# Antibody Fv variants against a LytTR family DNA-binding domain-containing protein

The target is a LytTR family DNA-binding domain-containing protein from Chromatiaceae.

Target sequence: MDVVYLRADQKYVSVCHPDGLLLIDGSLRTFERDFPDLLLRIHRNTLVARSRLLGLERRPDGSTCALLLDCNDTPVVSRRHLAEVRRWLREMRRSNDAE

Starting Fv, numbered sequentially along each chain: VH: QVQLKESGPGLVAPSQSLSITCTVSGFSLKNYAVHWVRQPPGKGLEWLGVISWSDITSYNSALMSRVSISKDNSKSQVFLKMKSLQTDDTAMYYCARDNYSDDDPSYFFGYWGQGTSVTVSS VL: QAVVTQESALTTSPGETVTLTCRSSTGAVTTSHTVNWVQEKPDHLFTGLIGGTSNRRPGVPARFSGSLIGDKAALTITGAQTEDEAIYFCALRYNKDTVFGGGTKLTVL

A model of the two together, with the target as the first chain:
């Protein structure tokens, strides 16, 4: 539960957590498959913890970034994944409102 | 209409604990983060911490040993607890709602409560 | 501990353009700091103006804009009005902390 985001880094996966960075063997596809309720793909090279996603931020350069709790990094949401990420946020909020 | 309202004890003796409740309406705590901020008399703002929609907390690192934030989604209430109060903890205490964006600009301090005054004195 | 520094006071006149700045003790302010600007009016009326460096909250007048200038964040009021007399705080997001600046008292004469 300490994972904030995962990023593909050559042949390793970088694991970002509140206290630092860790390199591990594996692939983002495997993590996405094994933890679909916990991890959300935002970029071909990036998964974020769903519970730590505060929201999205449009930057002055026109890019959209993920805002994450306990993390200064703001990974880019790719254009390909942006619609899916927005849909997830909207559906999650609607489900929560339905109680 | 989004509203937040703080309720606290007013006066607290030194070395005692503080409990403040933020009661919210017009939105669900399951969808939004709530921050706690204080303002000592004649001074600026100090961020105390946040509780996310998913119940994850983050605290001001200088205060984290003394501060605890929790919430009850069903009661629409967020709680601030602080222990070991001293006179320099005298301040106005505010809760503020974060605004997550899927299509709109994001900002962390969009909606504020009116504040509650806490005085730490013998 | 990061320190966020703002001008303590600035004076302007109606119709003038004024820029308030926000500096981080840790280095240049970047978009990763997710700069927020907050306005305080009497009596303790706090309103968010800008988040994410440059994103204006809906309903905030267009004369308010946020940007990065050099190593600092900036709030620019283009064509200041008398009702803009207030205290303005910036907030910078760090990994585990959000830190407010000391606030800038803007006087409009």
């Amino acid at each position: 539960m300490d994972v904030v985001y995962l990023r593909a880094d050559q042949k390793y996966v970088s694991v970002c957590h509140p206290d630092g960075l860790l390199l591990i063997d594996g692939s983002l596809r495997t993590f996405e498959r094994d933890f679909p309720d916990l991890l959300l793909r935002i970029h071909r090279n990036t998964l974020v913890a769903r519970s730590r996603l505060l929201g999205l931020e449009r930057r002055p350069d026109g890019s959209t970034c993920a805002l994450l709790l306990d993390c200064n990094d703001t990974p880019v949401v790719s254009r390909r994944h942006l619609a899916e990420v927005r849909r997830w946020l909207r559906e999650m909020r609607r489900s929560n409102d339905a109680e | 209409q989004v509203q937040l309202k703080e309720s606290g004890p007013g006066l607290v003796a030194p070395s005692q604990s503080l409990s403040i409740t933020c009661t919210v309406s017009g939105f669900s705590l399951k969808n939004y983060a709530v921050h706690w901020v204080r303002q000592p008399p004649g001074k600026g703002l100090e961020w105390l911490g946040v509780i996310s929609w998913s119940d994850i907390t983050s605290y001001n690192s200088a205060l984290m040993s003394r501060v605890s934030i929790s919430k009850d989604n069903s009661k629409s209430q967020v709680f601030l607890k602080m222990k070991s109060l001293q006179t320099d903890d005298t301040a106005m205490y505010y809760c503020a709602r974060d605004n997550y964006s899927d299509d709109d600009p994001s900002y962390f301090f969009g909606y504020w409560g009116q504040g509650t005054s806490v005085t730490v004195s013998s | 501990q990061a320190v966020v520094t703002q001008e303590s006071a600035l004076t302007t006149s109606p119709g003038e353009t004024v820029t308030l700045t926000c500096r981080s003790s840790t280095g240049a302010v970047t978009t990763s700091h997710t700069v927020n600007w907050v306005q305080e009016k009497p009596d303790h009326l706090f309103t968010g103006l800008i988040g994410g460096t440059s994103n204006r909250r809906p309903g905030v007048p267009a004369r308010f804009s946020g940007s990065l200038i050099g190593d600092k964040a900036a709030l620019t009021i283009t064509g200041a009005q008398t009702e803009d007399e207030a205290i303005y705080f910036c907030a910078l997001r760090y990994n585990k902390d959000t830190v407010f600046g000391g606030g800038t008292k803007l006087t409009v004469l």

All structures here are predicted, and the binding outcomes are computed from them rather than measured.

## Lysine in place of light Arg93

With lysine in place of light Arg93, the variant scores far below the starting design, which remains the incumbent. This CDR-L3 arginine hydrogen-bonds to the backbone of target Leu68 and Cys71. Lysine keeps the charge but lacks the branched guanidinium group, so it probably cannot bridge both sites. The variant cannot be placed reliably on the target, leaving its contacts unknown.

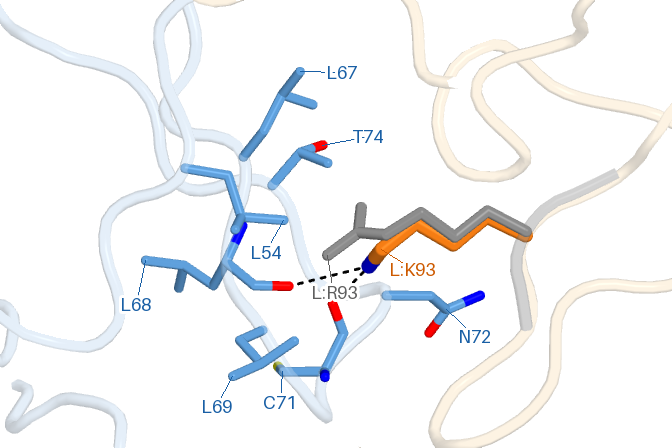
Lysine in place of light Arg93 near target Leu68, Cys71 and Asn72, with the old side chain gray, the new one orange and target residues blue. Only one of the repeated predictions is pictured each time, with dashes for its possible hydrogen bonds; the description keeps to bonds found in a majority of the models.

## Threonine in place of heavy Ser54

Threonine in place of heavy Ser54, in CDR-H2, reduces predicted binding. The serine rests against target Ser51 and hydrogen-bonds to its backbone. Threonine's extra methyl group may crowd this spot, though the modelled placement is too uncertain to tell.

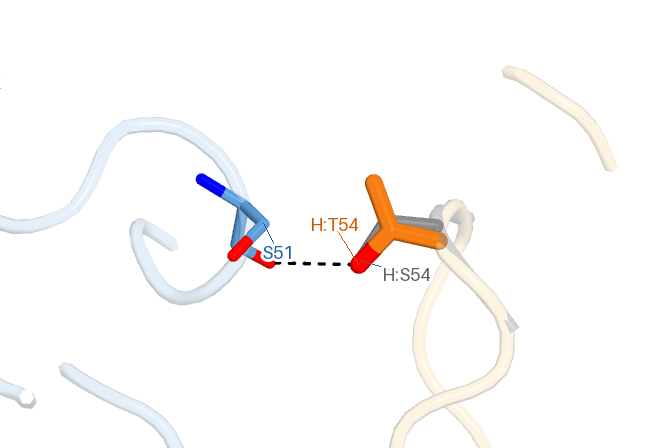
Threonine in place of heavy Ser54, beside target Ser51.

## Phenylalanine in place of light Arg93

Phenylalanine in place of light Arg93 is predicted to bind far worse, and no dependable pose emerges. Its ring cannot replace the hydrogen bonds to target Leu68 and Cys71. Since neither charge nor bulk alone suffices, the site seems to need arginine's arrangement of donors.

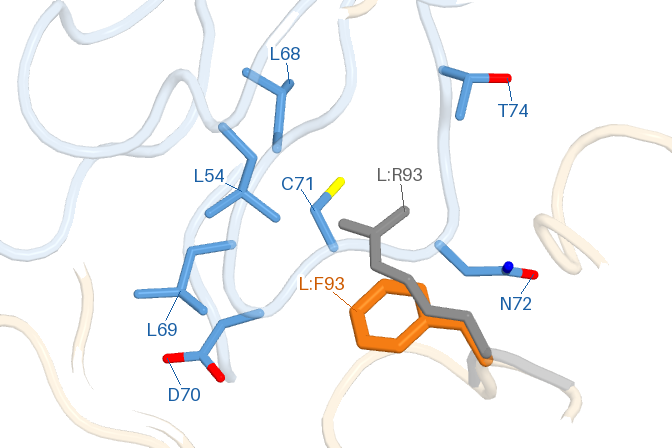
Phenylalanine in place of light Arg93, laid onto the earlier design's pose near target Leu68, Cys71 and Asn72.

## Asparagine in place of heavy Ser58, glutamate in place of light Thr31

Combining asparagine in place of heavy Ser58 with glutamate in place of light Thr31 has a strongly negative predicted effect. The serine hydrogen-bonds to target Asp70, while the CDR-L1 threonine hydrogen-bonds to target Arg59 and lies against Pro60. Glutamate could in principle pair with Arg59, but the docking is uncertain and neither edit can be singled out.

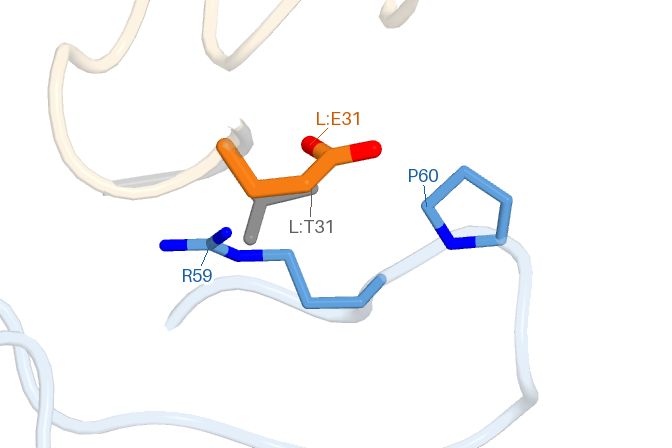
Glutamate in place of light Thr31, with target Arg59 and Pro60.

## Arginine in place of heavy Ser58, asparagine in place of heavy Ser101

Arginine in place of heavy Ser58, together with asparagine in place of heavy Ser101, scores below the incumbent. Ser101 only grazes target Arg93, so Ser58 has more to lose in its bond to target Asp70. Arginine complements that charge but may be too long for the space. Without a trustworthy pose, the cause stays open.

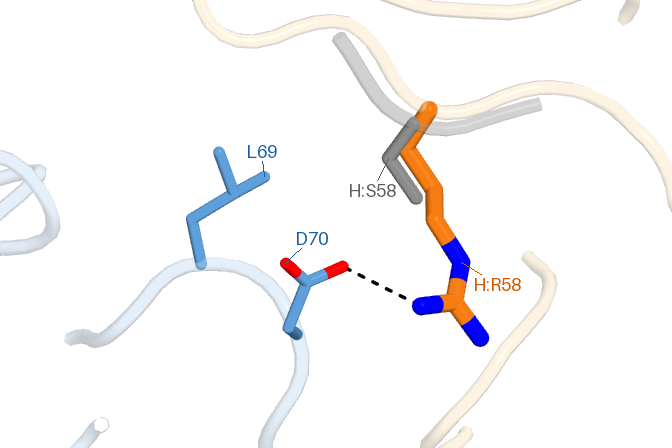
Arginine in place of heavy Ser58, with target Leu69 and Asp70.

## Glutamate in place of heavy Asp102, serine in place of light Asn55

Glutamate in place of heavy Asp102 and serine in place of light Asn55 are together predicted to destabilize the complex greatly. The CDR-H3 aspartate lies along a target helix at Arg86, Leu89 and Arg90, forming a salt bridge with Arg90. The CDR-L2 asparagine hydrogen-bonds to the backbone of target Arg58. Lengthening one side chain and shortening the other could upset either contact, but no reliable structure shows which.

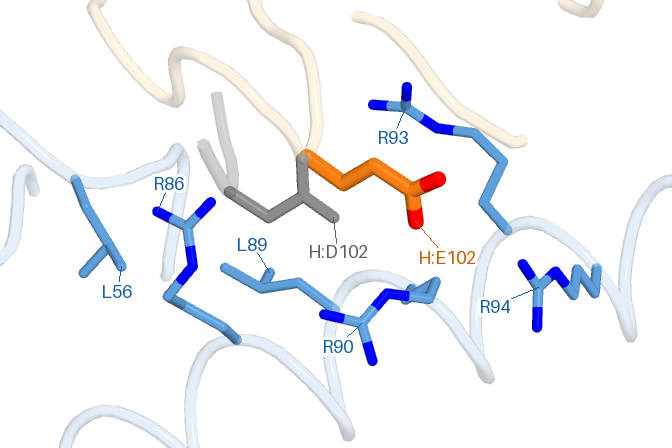
Glutamate in place of heavy Asp102, near target Arg86, Leu89, Arg90 and Arg93.

## Valine in place of heavy Ser52, leucine in place of heavy Ile56

With valine in place of heavy Ser52 and leucine in place of heavy Ile56, predicted binding is improved, and this variant becomes the incumbent. The serine makes little contact, whereas valine nestles against target Leu54 and Leu69. The new leucine keeps isoleucine's contacts with target Ser51, Arg52 and Leu69. Heavy Ser58 also meets Leu69, while light Thr34 loses a hydrogen bond to target Glu57. Better burial of the target leucines is a plausible reason, though the two edits are not tested separately.

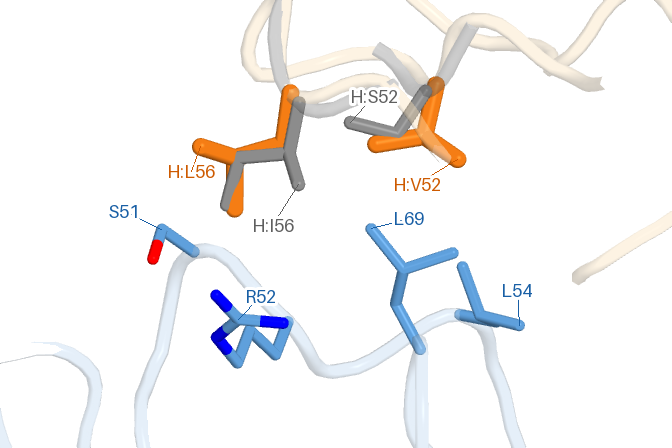
Valine in place of heavy Ser52 and leucine in place of heavy Ile56, with target Ser51, Arg52, Leu54 and Leu69.

## Phenylalanine in place of heavy Tyr100

Phenylalanine in place of heavy Tyr100 is predicted to stabilize the complex and is carried forward. Both CDR-H3 rings cover target Leu54 and Gly55, but phenylalanine also reaches Leu89 and Met92, while tyrosine's contacts with target Arg93 drop out of this model. These largely nonpolar surroundings probably suit a ring with no hydroxyl to bury.

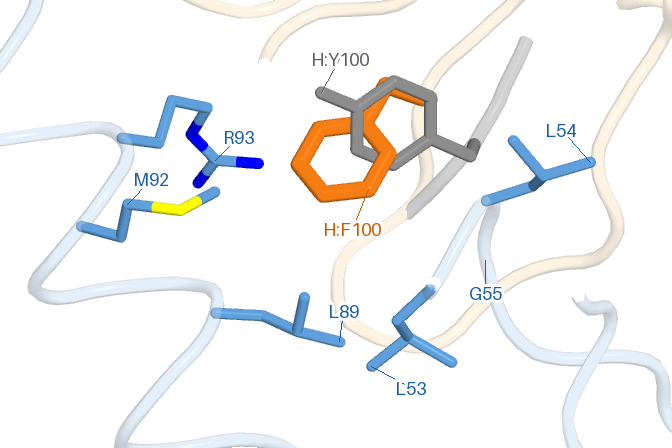
Phenylalanine in place of heavy Tyr100, among target Leu54, Gly55, Leu89, Met92 and Arg93.

## Serine in place of heavy Asp102, alanine in place of light Ser32

Serine in place of heavy Asp102, paired with alanine in place of light Ser32, is predicted to bind worse. In the incumbent, the aspartate now forms its salt bridge with target Arg93; serine merely touches target Leu89. Light position 32 stays peripheral with either residue. The lost charge is the likelier cause, even though heavy Asp103 gains a salt bridge with target Arg90 and light Thr31 a hydrogen bond to target Arg59.

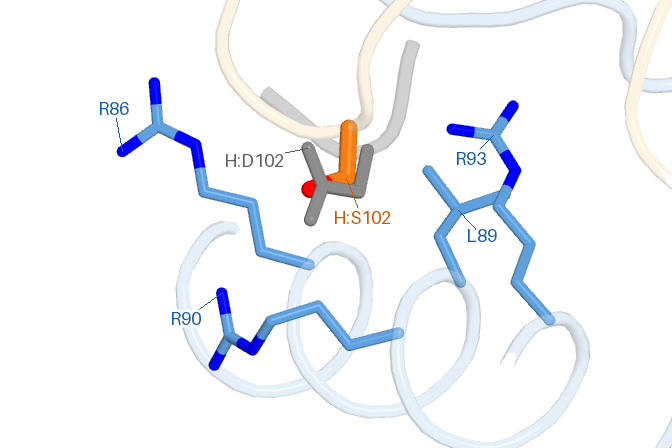
Serine in place of heavy Asp102, with target Arg86, Leu89, Arg90 and Arg93.

## Valine in place of heavy Leu56, leucine in place of heavy Asp102

The predicted effect of valine in place of heavy Leu56 plus leucine in place of heavy Asp102 is negative. The shorter valine keeps target Leu69 but no longer reaches Ser51 or Arg52. Leucine at 102 lies against target Leu89 and Arg90 but gives up the salt bridge to Arg93. Either loss could account for the result.

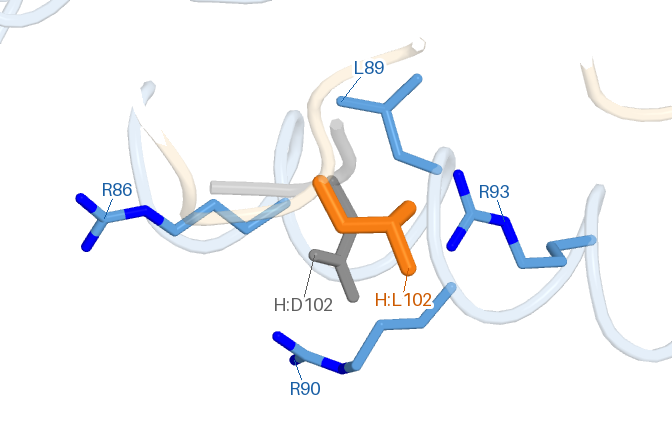
Leucine in place of heavy Asp102, with target Arg86, Leu89, Arg90 and Arg93.

## Histidine in place of heavy Trp53

Histidine in place of heavy Trp53 scores below the incumbent. The CDR-H2 tryptophan spans target Arg50, Ser51, Trp88 and Met92 and hydrogen-bonds to the backbone of Leu53. Histidine bonds to the Arg50 backbone instead and retains Ser51 and Met92, but misses Trp88. Heavy Tyr32 gains contact with target Arg93, while heavy Phe108 leaves target Leu54. The smaller ring seems to underfill this space between helices.

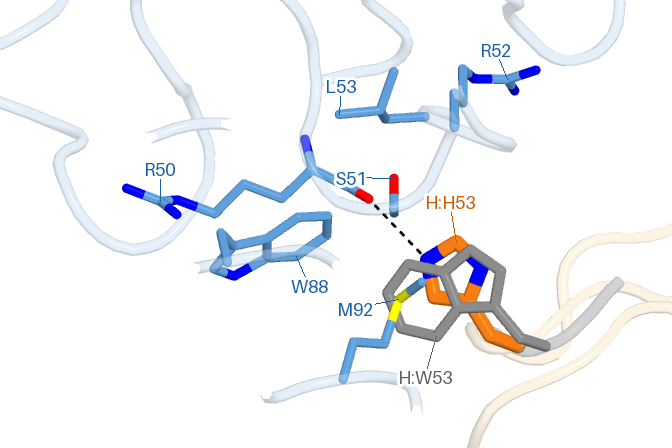
Histidine in place of heavy Trp53, with target Arg50, Ser51, Leu53, Trp88 and Met92.

## Arginine in place of heavy Ser101, aspartate in place of heavy Ser106

Arginine in place of heavy Ser101 and aspartate in place of heavy Ser106 together reduce predicted binding. Both serines have only marginal contacts. The aspartate makes a main-chain hydrogen bond with target Leu56, but the arginine brings positive charge close to target Arg93. Repulsion there may outweigh the new bond, and an acid near target Leu67 may also be unfavorable.

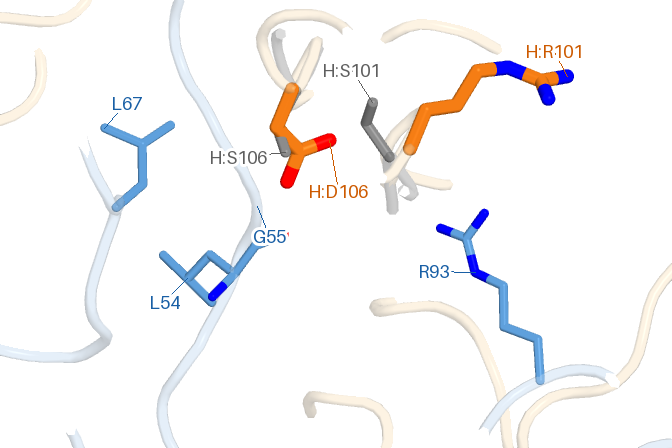
Arginine in place of heavy Ser101 and aspartate in place of heavy Ser106, with target Leu54, Gly55, Leu67 and Arg93.

## Glycine in place of heavy Asp104, valine in place of heavy Ser106

Glycine in place of heavy Asp104, with valine in place of heavy Ser106, scores above the incumbent and replaces it. Position 104 trades a salt bridge with target Arg58 for a main-chain hydrogen bond to the same residue. Valine fits against target Gly55, Glu57 and Leu67, and heavy Ser101 gains a main-chain bond with target Leu56. Glycine's flexibility may let CDR-H3 settle along the target strand while valine covers its surface, but the credit belongs to the pair.

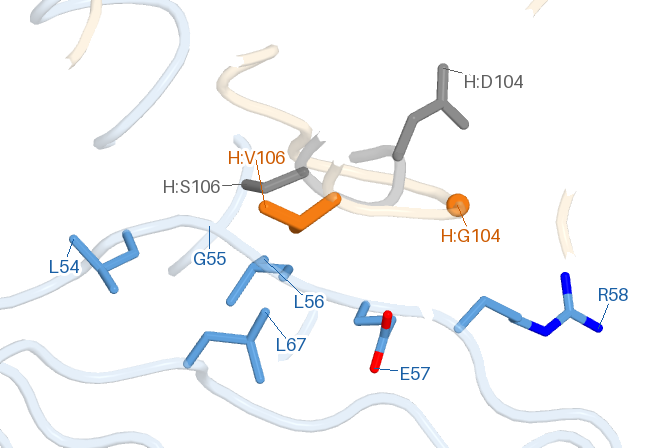
Glycine in place of heavy Asp104 and valine in place of heavy Ser106, with target Gly55, Leu56, Glu57, Arg58 and Leu67.

## Glutamine in place of heavy Ser54, serine in place of light Tyr94

A variant with glutamine in place of heavy Ser54 and serine in place of light Tyr94 is predicted to bind far worse. Glutamine still touches target Ser51 but loses the hydrogen bond. Heavy Trp53 also loses its bond to target Leu53, and heavy Phe100 parts from target Gly55 and Met92. Light position 94 only brushes target Asn72 either way, and new hydrogen bonds from light Asn95 and Lys96 do not compensate. The heavy edit is the more likely cause.

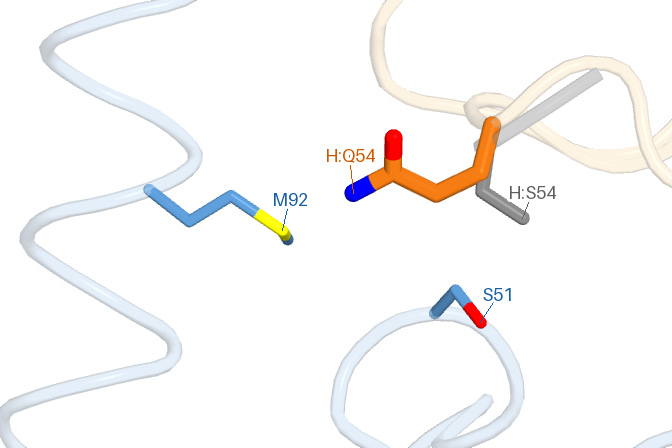
Glutamine in place of heavy Ser54, with target Ser51 and Met92.

## Threonine in place of heavy Ser54, in the current incumbent

On this background, threonine in place of heavy Ser54 sharply reduces predicted binding. It keeps serine's contacts with target Ser51, including the hydrogen bond. However, heavy Trp53 loses its packing against target Arg50 and Ser51, and heavy Phe100 loses target Met92. As with glutamine, added bulk here appears to dislodge both aromatic rings.

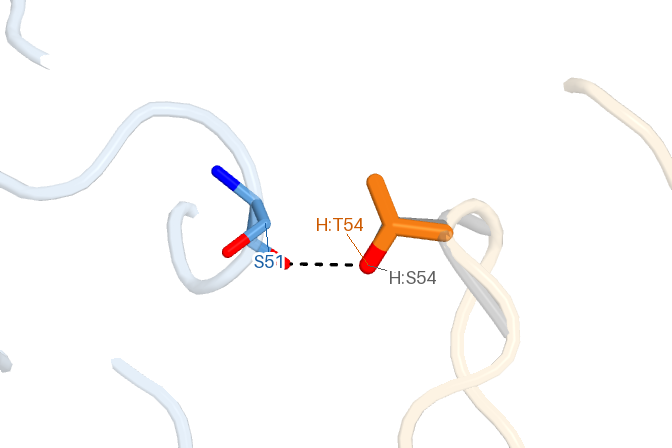
Threonine in place of heavy Ser54, next to target Ser51.

## The overall best design

The best design carries heavy Val52, Leu56, Phe100, Gly104 and Val106, with the light chain unchanged. It scores far above the start, and its interface is predicted with confidence.

Final sequence: VH: QVQLKESGPGLVAPSQSLSITCTVSGFSLKNYAVHWVRQPPGKGLEWLGVIVWSDLTSYNSALMSRVSISKDNSKSQVFLKMKSLQTDDTAMYYCARDNFSDDGPVYFFGYWGQGTSVTVSS VL: QAVVTQESALTTSPGETVTLTCRSSTGAVTTSHTVNWVQEKPDHLFTGLIGGTSNRRPGVPARFSGSLIGDKAALTITGAQTEDEAIYFCALRYNKDTVFGGGTKLTVL

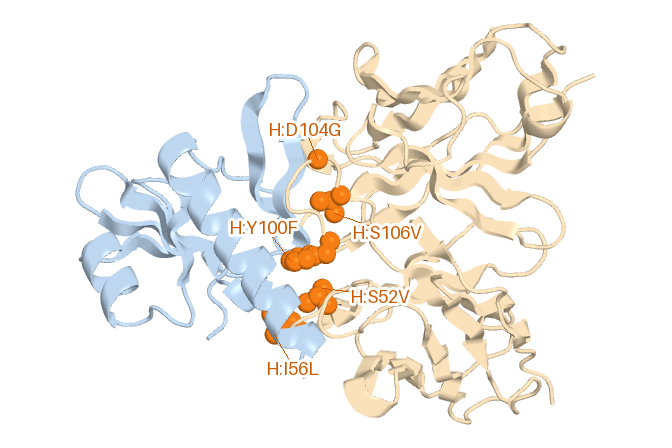
The whole final complex, with the target pale blue, the binder pale orange and side chains that differ from the start as orange spheres.

## What this target wants from a binder

The predictions favor nonpolar cover over target Leu54, Leu69, Trp88, Leu89 and Met92. Heavy Trp53 and Phe100 supply the rings, supported by the aliphatic pair Val52 and Leu56. Along the target strand from Gly55 to Arg58, they favor heavy Gly104 with Val106, a combination that adds main-chain hydrogen bonds and packing.

Among polar positions, the models prefer a small serine at heavy 54 and arginine at light 93, both bonding to target backbone. Heavy Asp102 beside the arginine-rich helix and heavy Ser58 beside target Asp70 also look worth keeping, although their replacements are tested only alongside other edits.

The predictions argue against added bulk at heavy 54, a smaller ring at heavy 53, and lysine or phenylalanine at light 93. Less certainly, they discourage a shorter side chain at heavy 56 and positive charge at heavy 101, next to target Arg93.